# A minibinder for a ClbS/DfsB family protein

The target was a ClbS/DfsB family four-helix bundle protein from Chloroflexota.

Target sequence: MTRKGTCWPFIQPSNTGRMMGMDDPMSKARLLDLLRTRRAEFDAVVADVPEDRLTESGATGHWSVKDVIAHLSYHEGWYADRLHEQLRGEAYTPTELDWMPFDERNNIIYRQNKDRSLTEVQAESKAVFDRLIAGVEAHPEAFLLEPQPVPGAPEPIVIWQMLRGDVYDHYPQHITPIRDWLAAPQS

Starting binder: MSFFELLDSLSEEEAARVIREQLEEMLEARRAAGKAAALLADFAIKAFVSQAREYLEERRRRRRRRR

Backbone model:
């Protein structure tokens, strides 16, 4: 997936709701709505795929739709785990995966998941998203929205912006390739 | 000017070293953090590592284009 994709930036507000968020302030309610709505759009695309094609390679690059689902679950799971995590006394230690170019990291995650059954991947996908939503619901709005300085960090963090980049802006990046693949001639 | 923009005056090797040193400081601060601060530190480390990776990839792309 390219980091320079334009899945979001040129949608400008009209007089209808659901505009680009540039003029609308973020709120916890809006964040939850975006997470739910963008995930539902992805789920709808997956539902349009015939079941016997969900494991067919080629939906995006060499990946199947099943592989895309597992890839998104990795990102959703990272946030769900942290949002539910009690204070554990253990530091997040960047792994070799965190330093790799995005394509290489994604390929390792792909290999780790390629032999899992479709049923297992789909069940995890539902469970991890539900955990993510519950995790966001459990935190105060100020925690999610306000810039927060962190010792040693060169800039404050803004949790909702991380969720935007890694989660709810991530779903549209995969929707378009899957739709194009479904529309393409099979020979 | 952001942390990464300040690194543009350094070689790629020096920028990578400064990044690693900053990450080590963040990891030390994370280990010292009390329960409430540890969650924020985990998010900050993830954001920093992601931004650092993208920055170093962009430095490589700029260098290739300049040749």
């Amino acid at each position: 997936m390219t980091r320079k994709g334009t899945c979001w930036p040129f949608i400008q507000p009209s007089n209808t709701g659901r505009m680009m968020g540039m003029d609308d302030p973020m709120s916890k309610a809006r964040l939850l709505d975006l997470l739910r709505t963008r995930r539902a759009e992805f789920d709808a695309v997956v539902a349009d795929v015939p079941e016997d094609r969900l494991t067919e390679s080629g939906a995006t690059g060499h990946w199947s739709v099943k592989d895309v689902i597992a890839h998104l679950s990795y990102h959703e799971g990272w946030y769900a785990d942290r949002l539910h995590e009690q204070l554990r006394g253990e530091a997040y230690t960047p792994t070799e995966l965190d330093w790799m170019p995005f394509d290489e990291r994604n390929n390792i995650i792909y290999r780790q998941n390629k032999d899992r059954s479709l049923t297992e991947v789909q069940a995890e996908s539902k469970a991890v998203f539900d955990r993510l939503i519950a995790g966001v619901e459990a935190h105060p709005e100020a925690f999610l929205l306000e810039p927060q300085p962190v010792p040693g960090a060169p800039e404050p963090i803004v949790i909702w912006q991380m969720l935007r980049g890694d989660v709810y802006d991530h779903y549209p990046q995969h929707i378009t390739p899957i739709r194009d693949w479904l529309a393409a001639p099979q020979s | 000017m952001s942390f990464f923009e300040l690194l543009d005056s350094l070689s790629e090797e020096e920028a990578a070293r400064v990044i690693r040193e900053q990450l080590e400081e963040m990891l030390e601060a994370r280990r010292a953090a009390g329960k409430a601060a540890a969650l924020l530190a985990d998010f900050a480390i993830k954001a920093f590592v992601s931004q650092a990776r993208e920055y170093l990839e962009e430095r490589r792309r700029r260098r290739r284009r300049r040749r």

Nothing was measured in a laboratory: all structures and effects on binding were computed.

## The binder's third helix

We began with Lys35Arg/Phe43Leu/Ile45Leu/Lys46Arg. The binder's Lys35 had no steady partner, Phe43 sat in a target pocket around Trp78, Tyr79 and Met162, Ile45 touched target Pro94, and Lys46 paired with target Asp166. This variant showed poorer predicted binding. Leu43 lost the target's Arg82 and Leu83, while Arg46 kept the salt bridge but approached target Arg105. Looser packing or repulsion may have contributed.

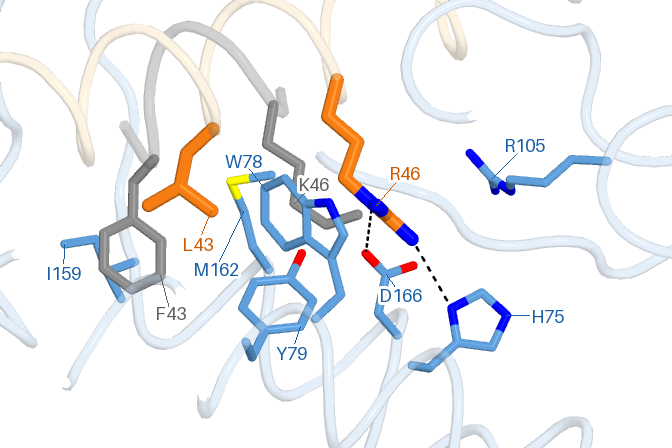
Phe43Leu and Lys46Arg near target Trp78, Tyr79 and Asp166, with old side chains gray, new ones orange and target residues blue. Each close-up shows one of several predicted models, with close polar atoms joined by dashes; the text counts only contacts that most of the models share.

Next came Ala36Ile/Lys46Arg/Val49Thr/Ser50Thr. Binder Ala36 made no lasting contact, Lys46 held its salt bridge, Val49 rested on target Asp98, and Ser50 grazed target Phe102. Following these mutations, predicted binding was reduced. Thr50 reached Phe102, but Thr49 hardly met the target, and Arg46 again neared Arg105. No single cause stood out.

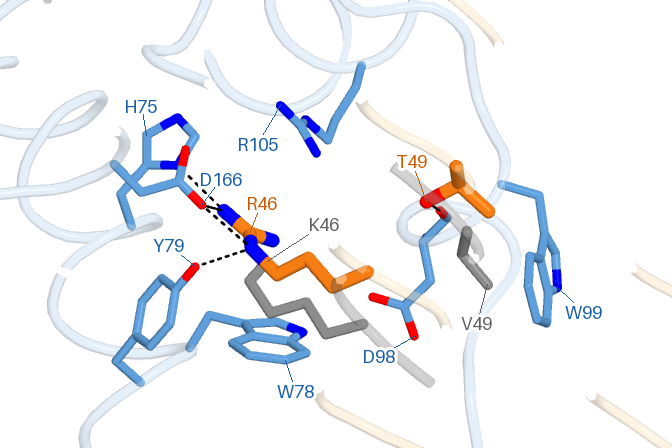
Lys46Arg and Val49Thr near target Trp78, Asp98 and Asp166.

In Arg30Ala/Ala36Glu/Asp42Ala, the binder's original Arg30 touched target Ala91, Ala36 was free, and Asp42 hydrogen-bonded to the backbone of target Tyr92, close to Glu85. Predicted binding rose, and this became the parent sequence, the design to beat. The binder shifted, Ala42 settled against the target's Trp78 and Tyr92, and Lys46 lost its salt bridge. Neither Ala30 nor Glu36 made steady contact. Relieving repulsion from Glu85 plausibly helped, though that mutation was not isolated.

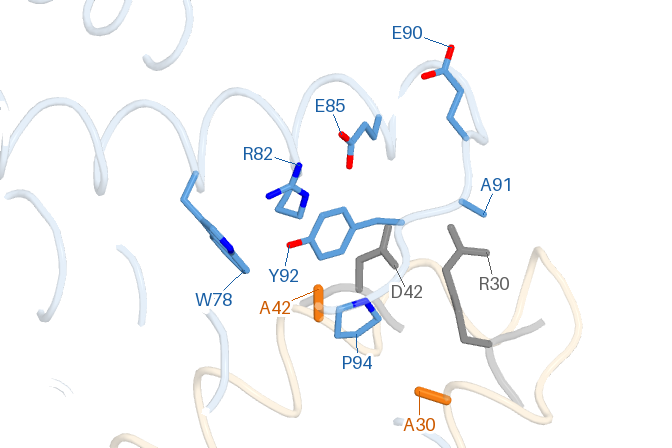
Asp42Ala and Arg30Ala near target Glu85, Ala91 and Tyr92.

## The second helix and the central pocket

Then came Leu23Arg/Arg31Gln/Leu39Lys/Phe43Lys. Binder Leu23 lay on target Trp99, Arg31 had no partner, Leu39 met target Gln86 and Glu90, and Phe43 filled the pocket. Against the target, this variant was predicted to perform far worse than the parent sequence. No reliable bound arrangement emerged. Burying lysine in a largely hydrophobic pocket was a likely cost, alongside replacing both leucines with charges.

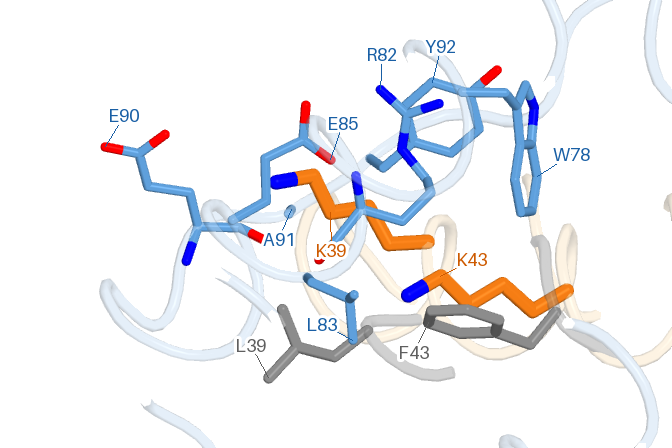
Phe43Lys and Leu39Lys laid onto the earlier design's pose, near target Trp78, Arg82 and Glu90.

Leu27Asp/Leu40Phe/Lys46Arg changed binder residues that had touched target Trp99, Phe143 with Val150, and Trp78, respectively. The predicted effect on binding was a large reduction. Arg46 restored the salt bridge to target Asp166, but Asp27 now set a charge against Trp99, and Phe40 extended to target Gln148. The charge or the added bulk could have been responsible.

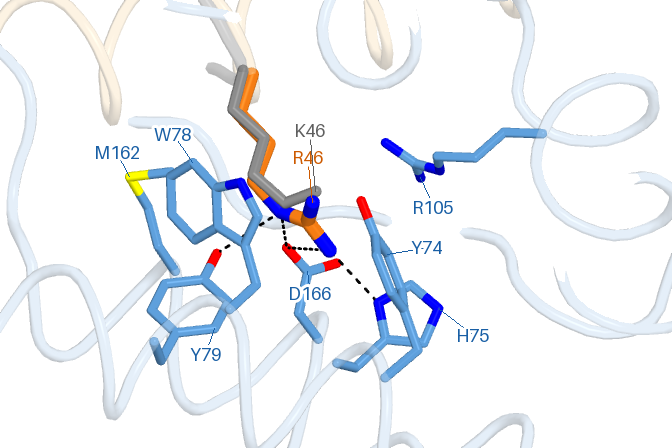
Lys46Arg near target His75, Arg105 and Asp166.

Met26His stood alone, replacing a binder methionine that lay across target Ala153 and Pro154. This variant was predicted to bind much more loosely. His26 kept only Ala153, and the binder's Phe3 and Gln22 also lost contacts with that loop. A flexible, nonpolar side chain apparently suited the loop better than a polar ring.

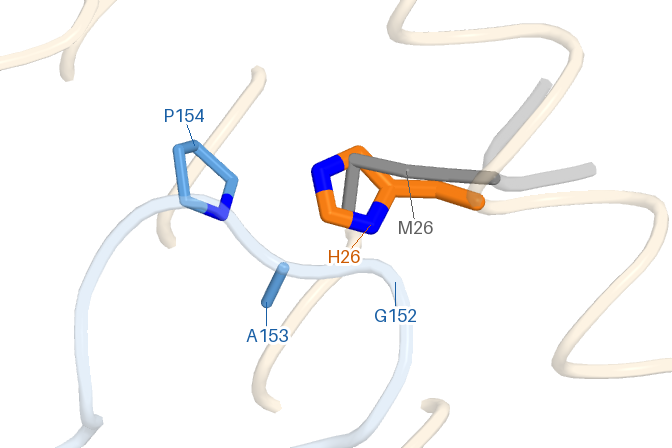
Met26His beside target Gly152, Ala153 and Pro154.

With Ser2Tyr/Arg31Gly/Leu40Tyr/Ser50Thr, the binder's Ser2 and Ser50 had only brushed target Glu155 and Phe102, Arg31 had been free, and Leu40 had touched target Phe143 and Val150. The variant showed much poorer predicted binding. Tyr40 traded Val150 for Gln148, and binder Ala42 and Ile45 lost target Trp78 and Pro94. Perhaps the ring fitted badly, or Gly31 loosened its helix.

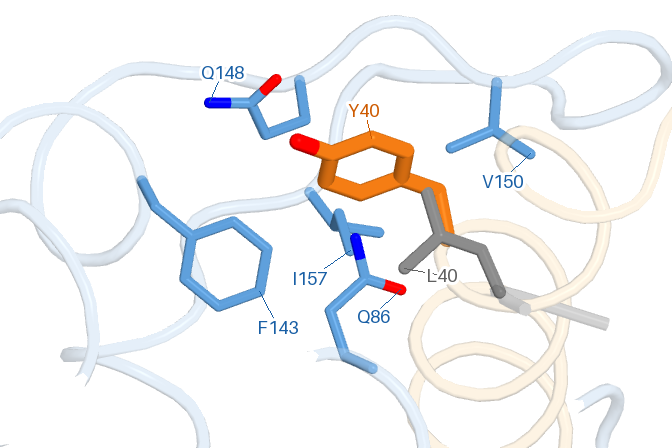
Leu40Tyr near target Phe143, Gln148 and Val150.

## Around target Trp78 and Phe102

Next was Ala42Glu/Phe43Tyr/Lys46Arg/Arg53Asn. The binder's Ala42, Phe43 and Lys46 all touched target Trp78, and Arg53 touched target Phe102. Following these mutations, predicted binding was essentially unaltered, and the parent sequence stayed. Tyr43 and Asn53 hydrogen-bonded to the target backbone at Leu83 and Phe102, while Glu42 left Trp78. Gains and losses may have cancelled. Evidently neither an acid at binder position 42 nor Arg46 was always costly.

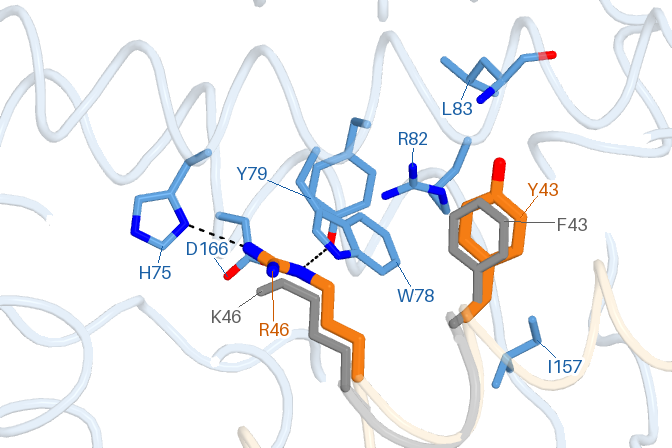
Phe43Tyr and Lys46Arg near target Trp78, Leu83 and Asp166.

In Ala29Gln/Lys46Asp/Phe48Tyr, binder Ala29 had skimmed target Pro151 and Gly152, Lys46 had lain on Trp78, Tyr79 and Met162, and Phe48 on Pro154. Predicted binding dropped sharply. Gln29 met Gly152 and Tyr48 kept Pro154, but Asp46 lost Tyr79 and Met162 and faced the target's Asp166. A shorter side chain meeting a like charge was the likeliest problem.

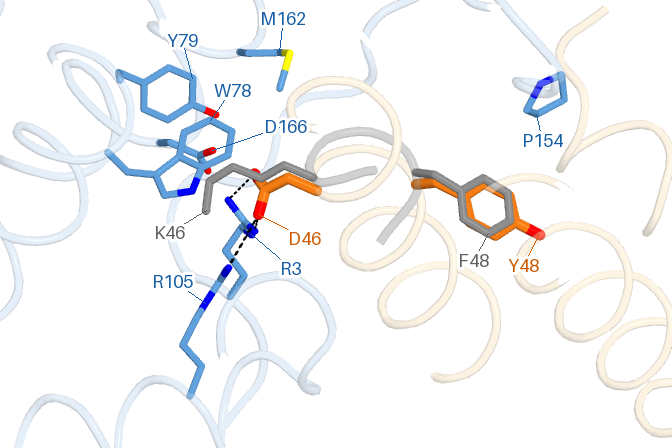
Lys46Asp and Phe48Tyr with target Trp78, Pro154 and Asp166.

Ile45Ala trimmed a binder side chain that rested on target Pro94. This variant was predicted to perform on par with the parent sequence and was not retained. Ala45 had no steady contact, while binder Arg20 gained a salt bridge to target Glu96. The isoleucine seemed dispensable, perhaps because other contacts compensated.

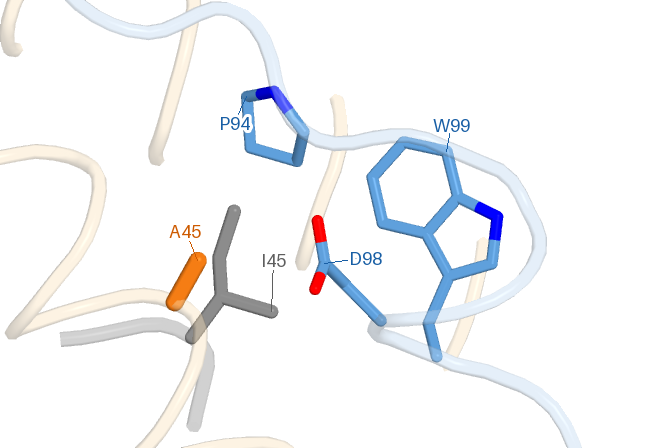
Ile45Ala near target Pro94, Asp98 and Trp99.

Leu39His/Leu40Tyr/Phe43Leu altered the binder's contacts with target Gln86 and Glu90, with Phe143 and Val150, and with the pocket. The predicted effect was a large reduction in binding. The model found no trustworthy placement, so contacts offered no explanation. Still, every variant with an aromatic ring at binder position 40 had fared badly.

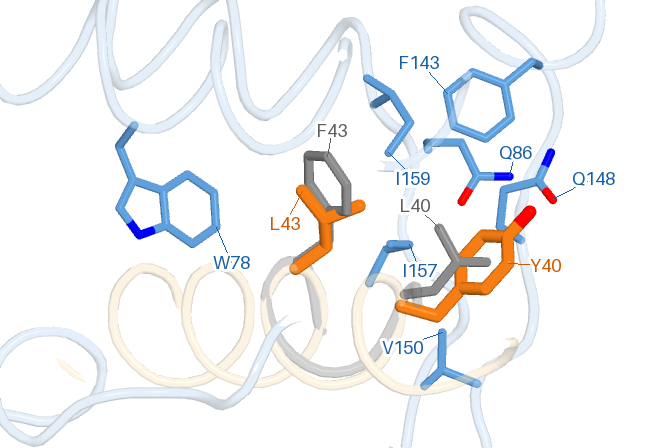
Leu40Tyr and Phe43Leu near target Trp78, Phe143 and Val150.

We then came to Leu39Thr/Ala47Asp/Ser50Asn/Arg53Asn. Binder Leu39 touched target Gln86 and Glu90, Ala47 touched Met162, and Ser50 and Arg53 lay by Phe102. This variant was predicted to bind more tightly and became the parent sequence. Thr39 hydrogen-bonded to the target's Glu90 backbone, Asn50 to Asp166, and Asn53 to the Phe102 backbone, while Asp47 stayed on Met162. These short polar side chains probably matched the pocket's polar surroundings, although the credit could not be divided.

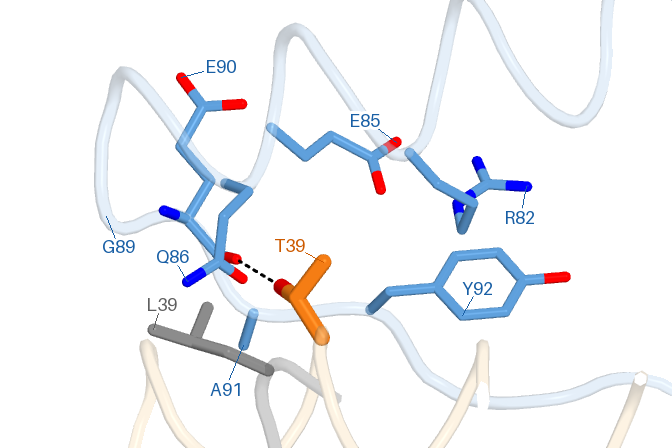
Leu39Thr near target Arg82, Gln86 and Glu90.

## The target's Trp99 stretch and the pocket rim

Val49Gly removed a binder side chain that now leaned on target Trp99. The variant showed better predicted binding and was carried forward. Gly49 scarcely touched the target, but binder Lys46 reached target Asp98, and Asn53 hydrogen-bonded to the backbones of target Trp99 and Met100. Losing bulk probably let the surfaces approach, which the valine-sized threonine would not have allowed.

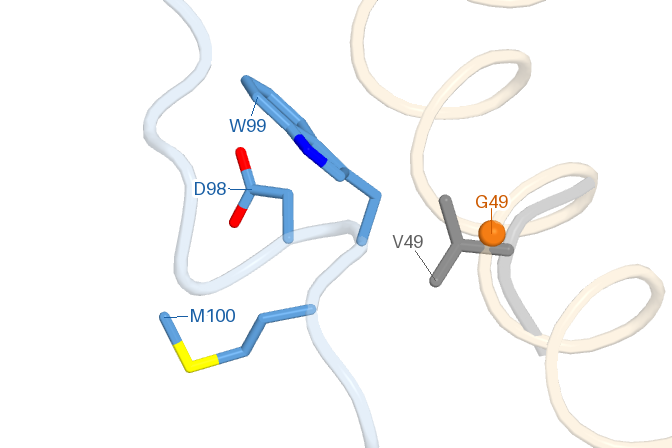
Val49Gly beside target Asp98, Trp99 and Met100.

In Lys35Tyr/Ala41Ile/Asn53Tyr, binder Lys35 had touched target Ala91, Ala41 had grazed target Val150, and Asn53 had made those backbone bonds. Following these mutations, predicted binding was reduced. Ile41 reached Val150, but Tyr35 made only glancing contact, and Tyr53 lay on target Pro101 and Phe102 without the hydrogen bonds. Their loss was a plausible cause.

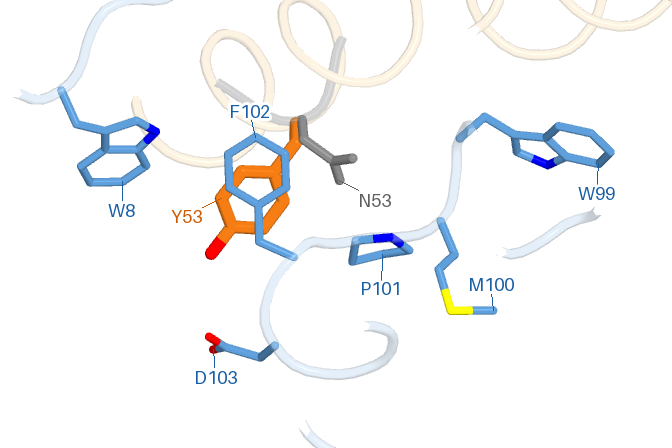
Asn53Tyr near target Trp99, Met100 and Phe102.

In Ala30Arg/Phe43Leu/Glu54Arg/Tyr55Leu, the binder's Ala30 and Tyr55 had lacked steady partners, Phe43 had occupied the pocket, and Glu54 had touched target Phe102. Predicted binding rose, and this became the parent sequence. The restored Arg30 now hydrogen-bonded to the target's Tyr92 backbone and rested on Pro94, which may have helped. Arg54 kept Phe102, Leu55 stayed free, and Leu43 retained most of the pocket. Leucine was therefore tolerable here, so its earlier appearances in poorer variants could not be blamed on it alone.

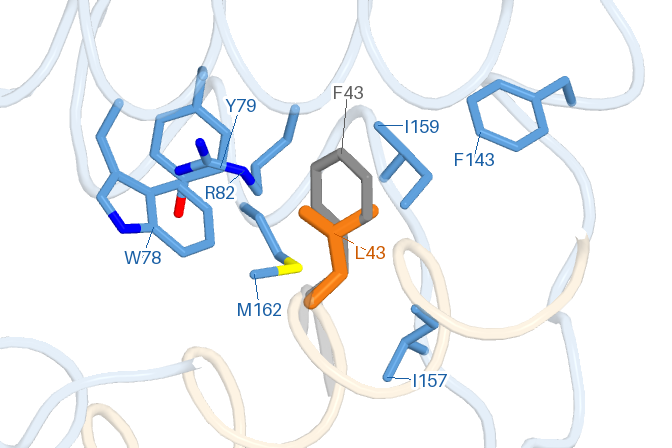
Phe43Leu among target Trp78, Tyr79, Arg82 and Met162.

## What the target wanted

That last variant was the best overall, with a confidently modelled interface and far better predicted binding than the start.

Final binder: MSFFELLDSLSEEEAARVIREQLEEMLEARRAAGKEAATLAALAIKDFGNQANRLLEERRRRRRRRR

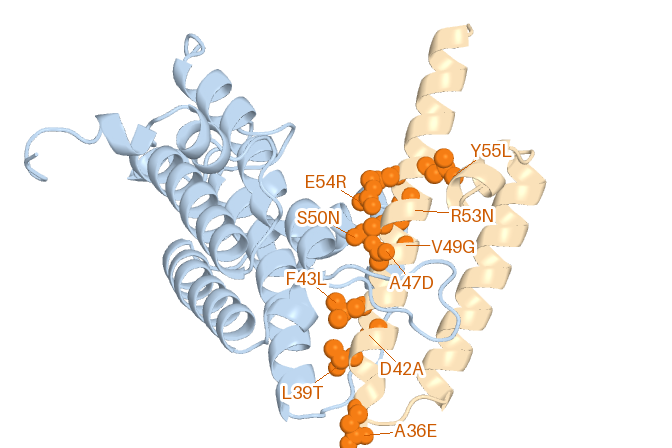
The final complex, with the target pale blue, the binder pale orange and side chains differing from the start as orange spheres.

The predictions favored a largely hydrophobic side chain at binder position 43, in the target's pocket of Trp78, Tyr79, Ile159 and Met162. Around it, they favored binder Met26 against target Pro154, leucines at 23 and 27 against target Trp99, Leu40 against target Phe143, and a long, basic residue at 46.

Elsewhere on the binder, they favored small residues, Ala42 and Gly49, and hydrogen bonds from Arg30, Thr39, Asn50 and Asn53, mostly to the target's backbone. Only Met26 and Gly49 among these were supported by single mutations.

They argued against histidine at binder position 26 and, less directly, against charges at 23, 27 and 43, aromatic rings at 40, aspartate at 46, and tyrosine in place of Asn53.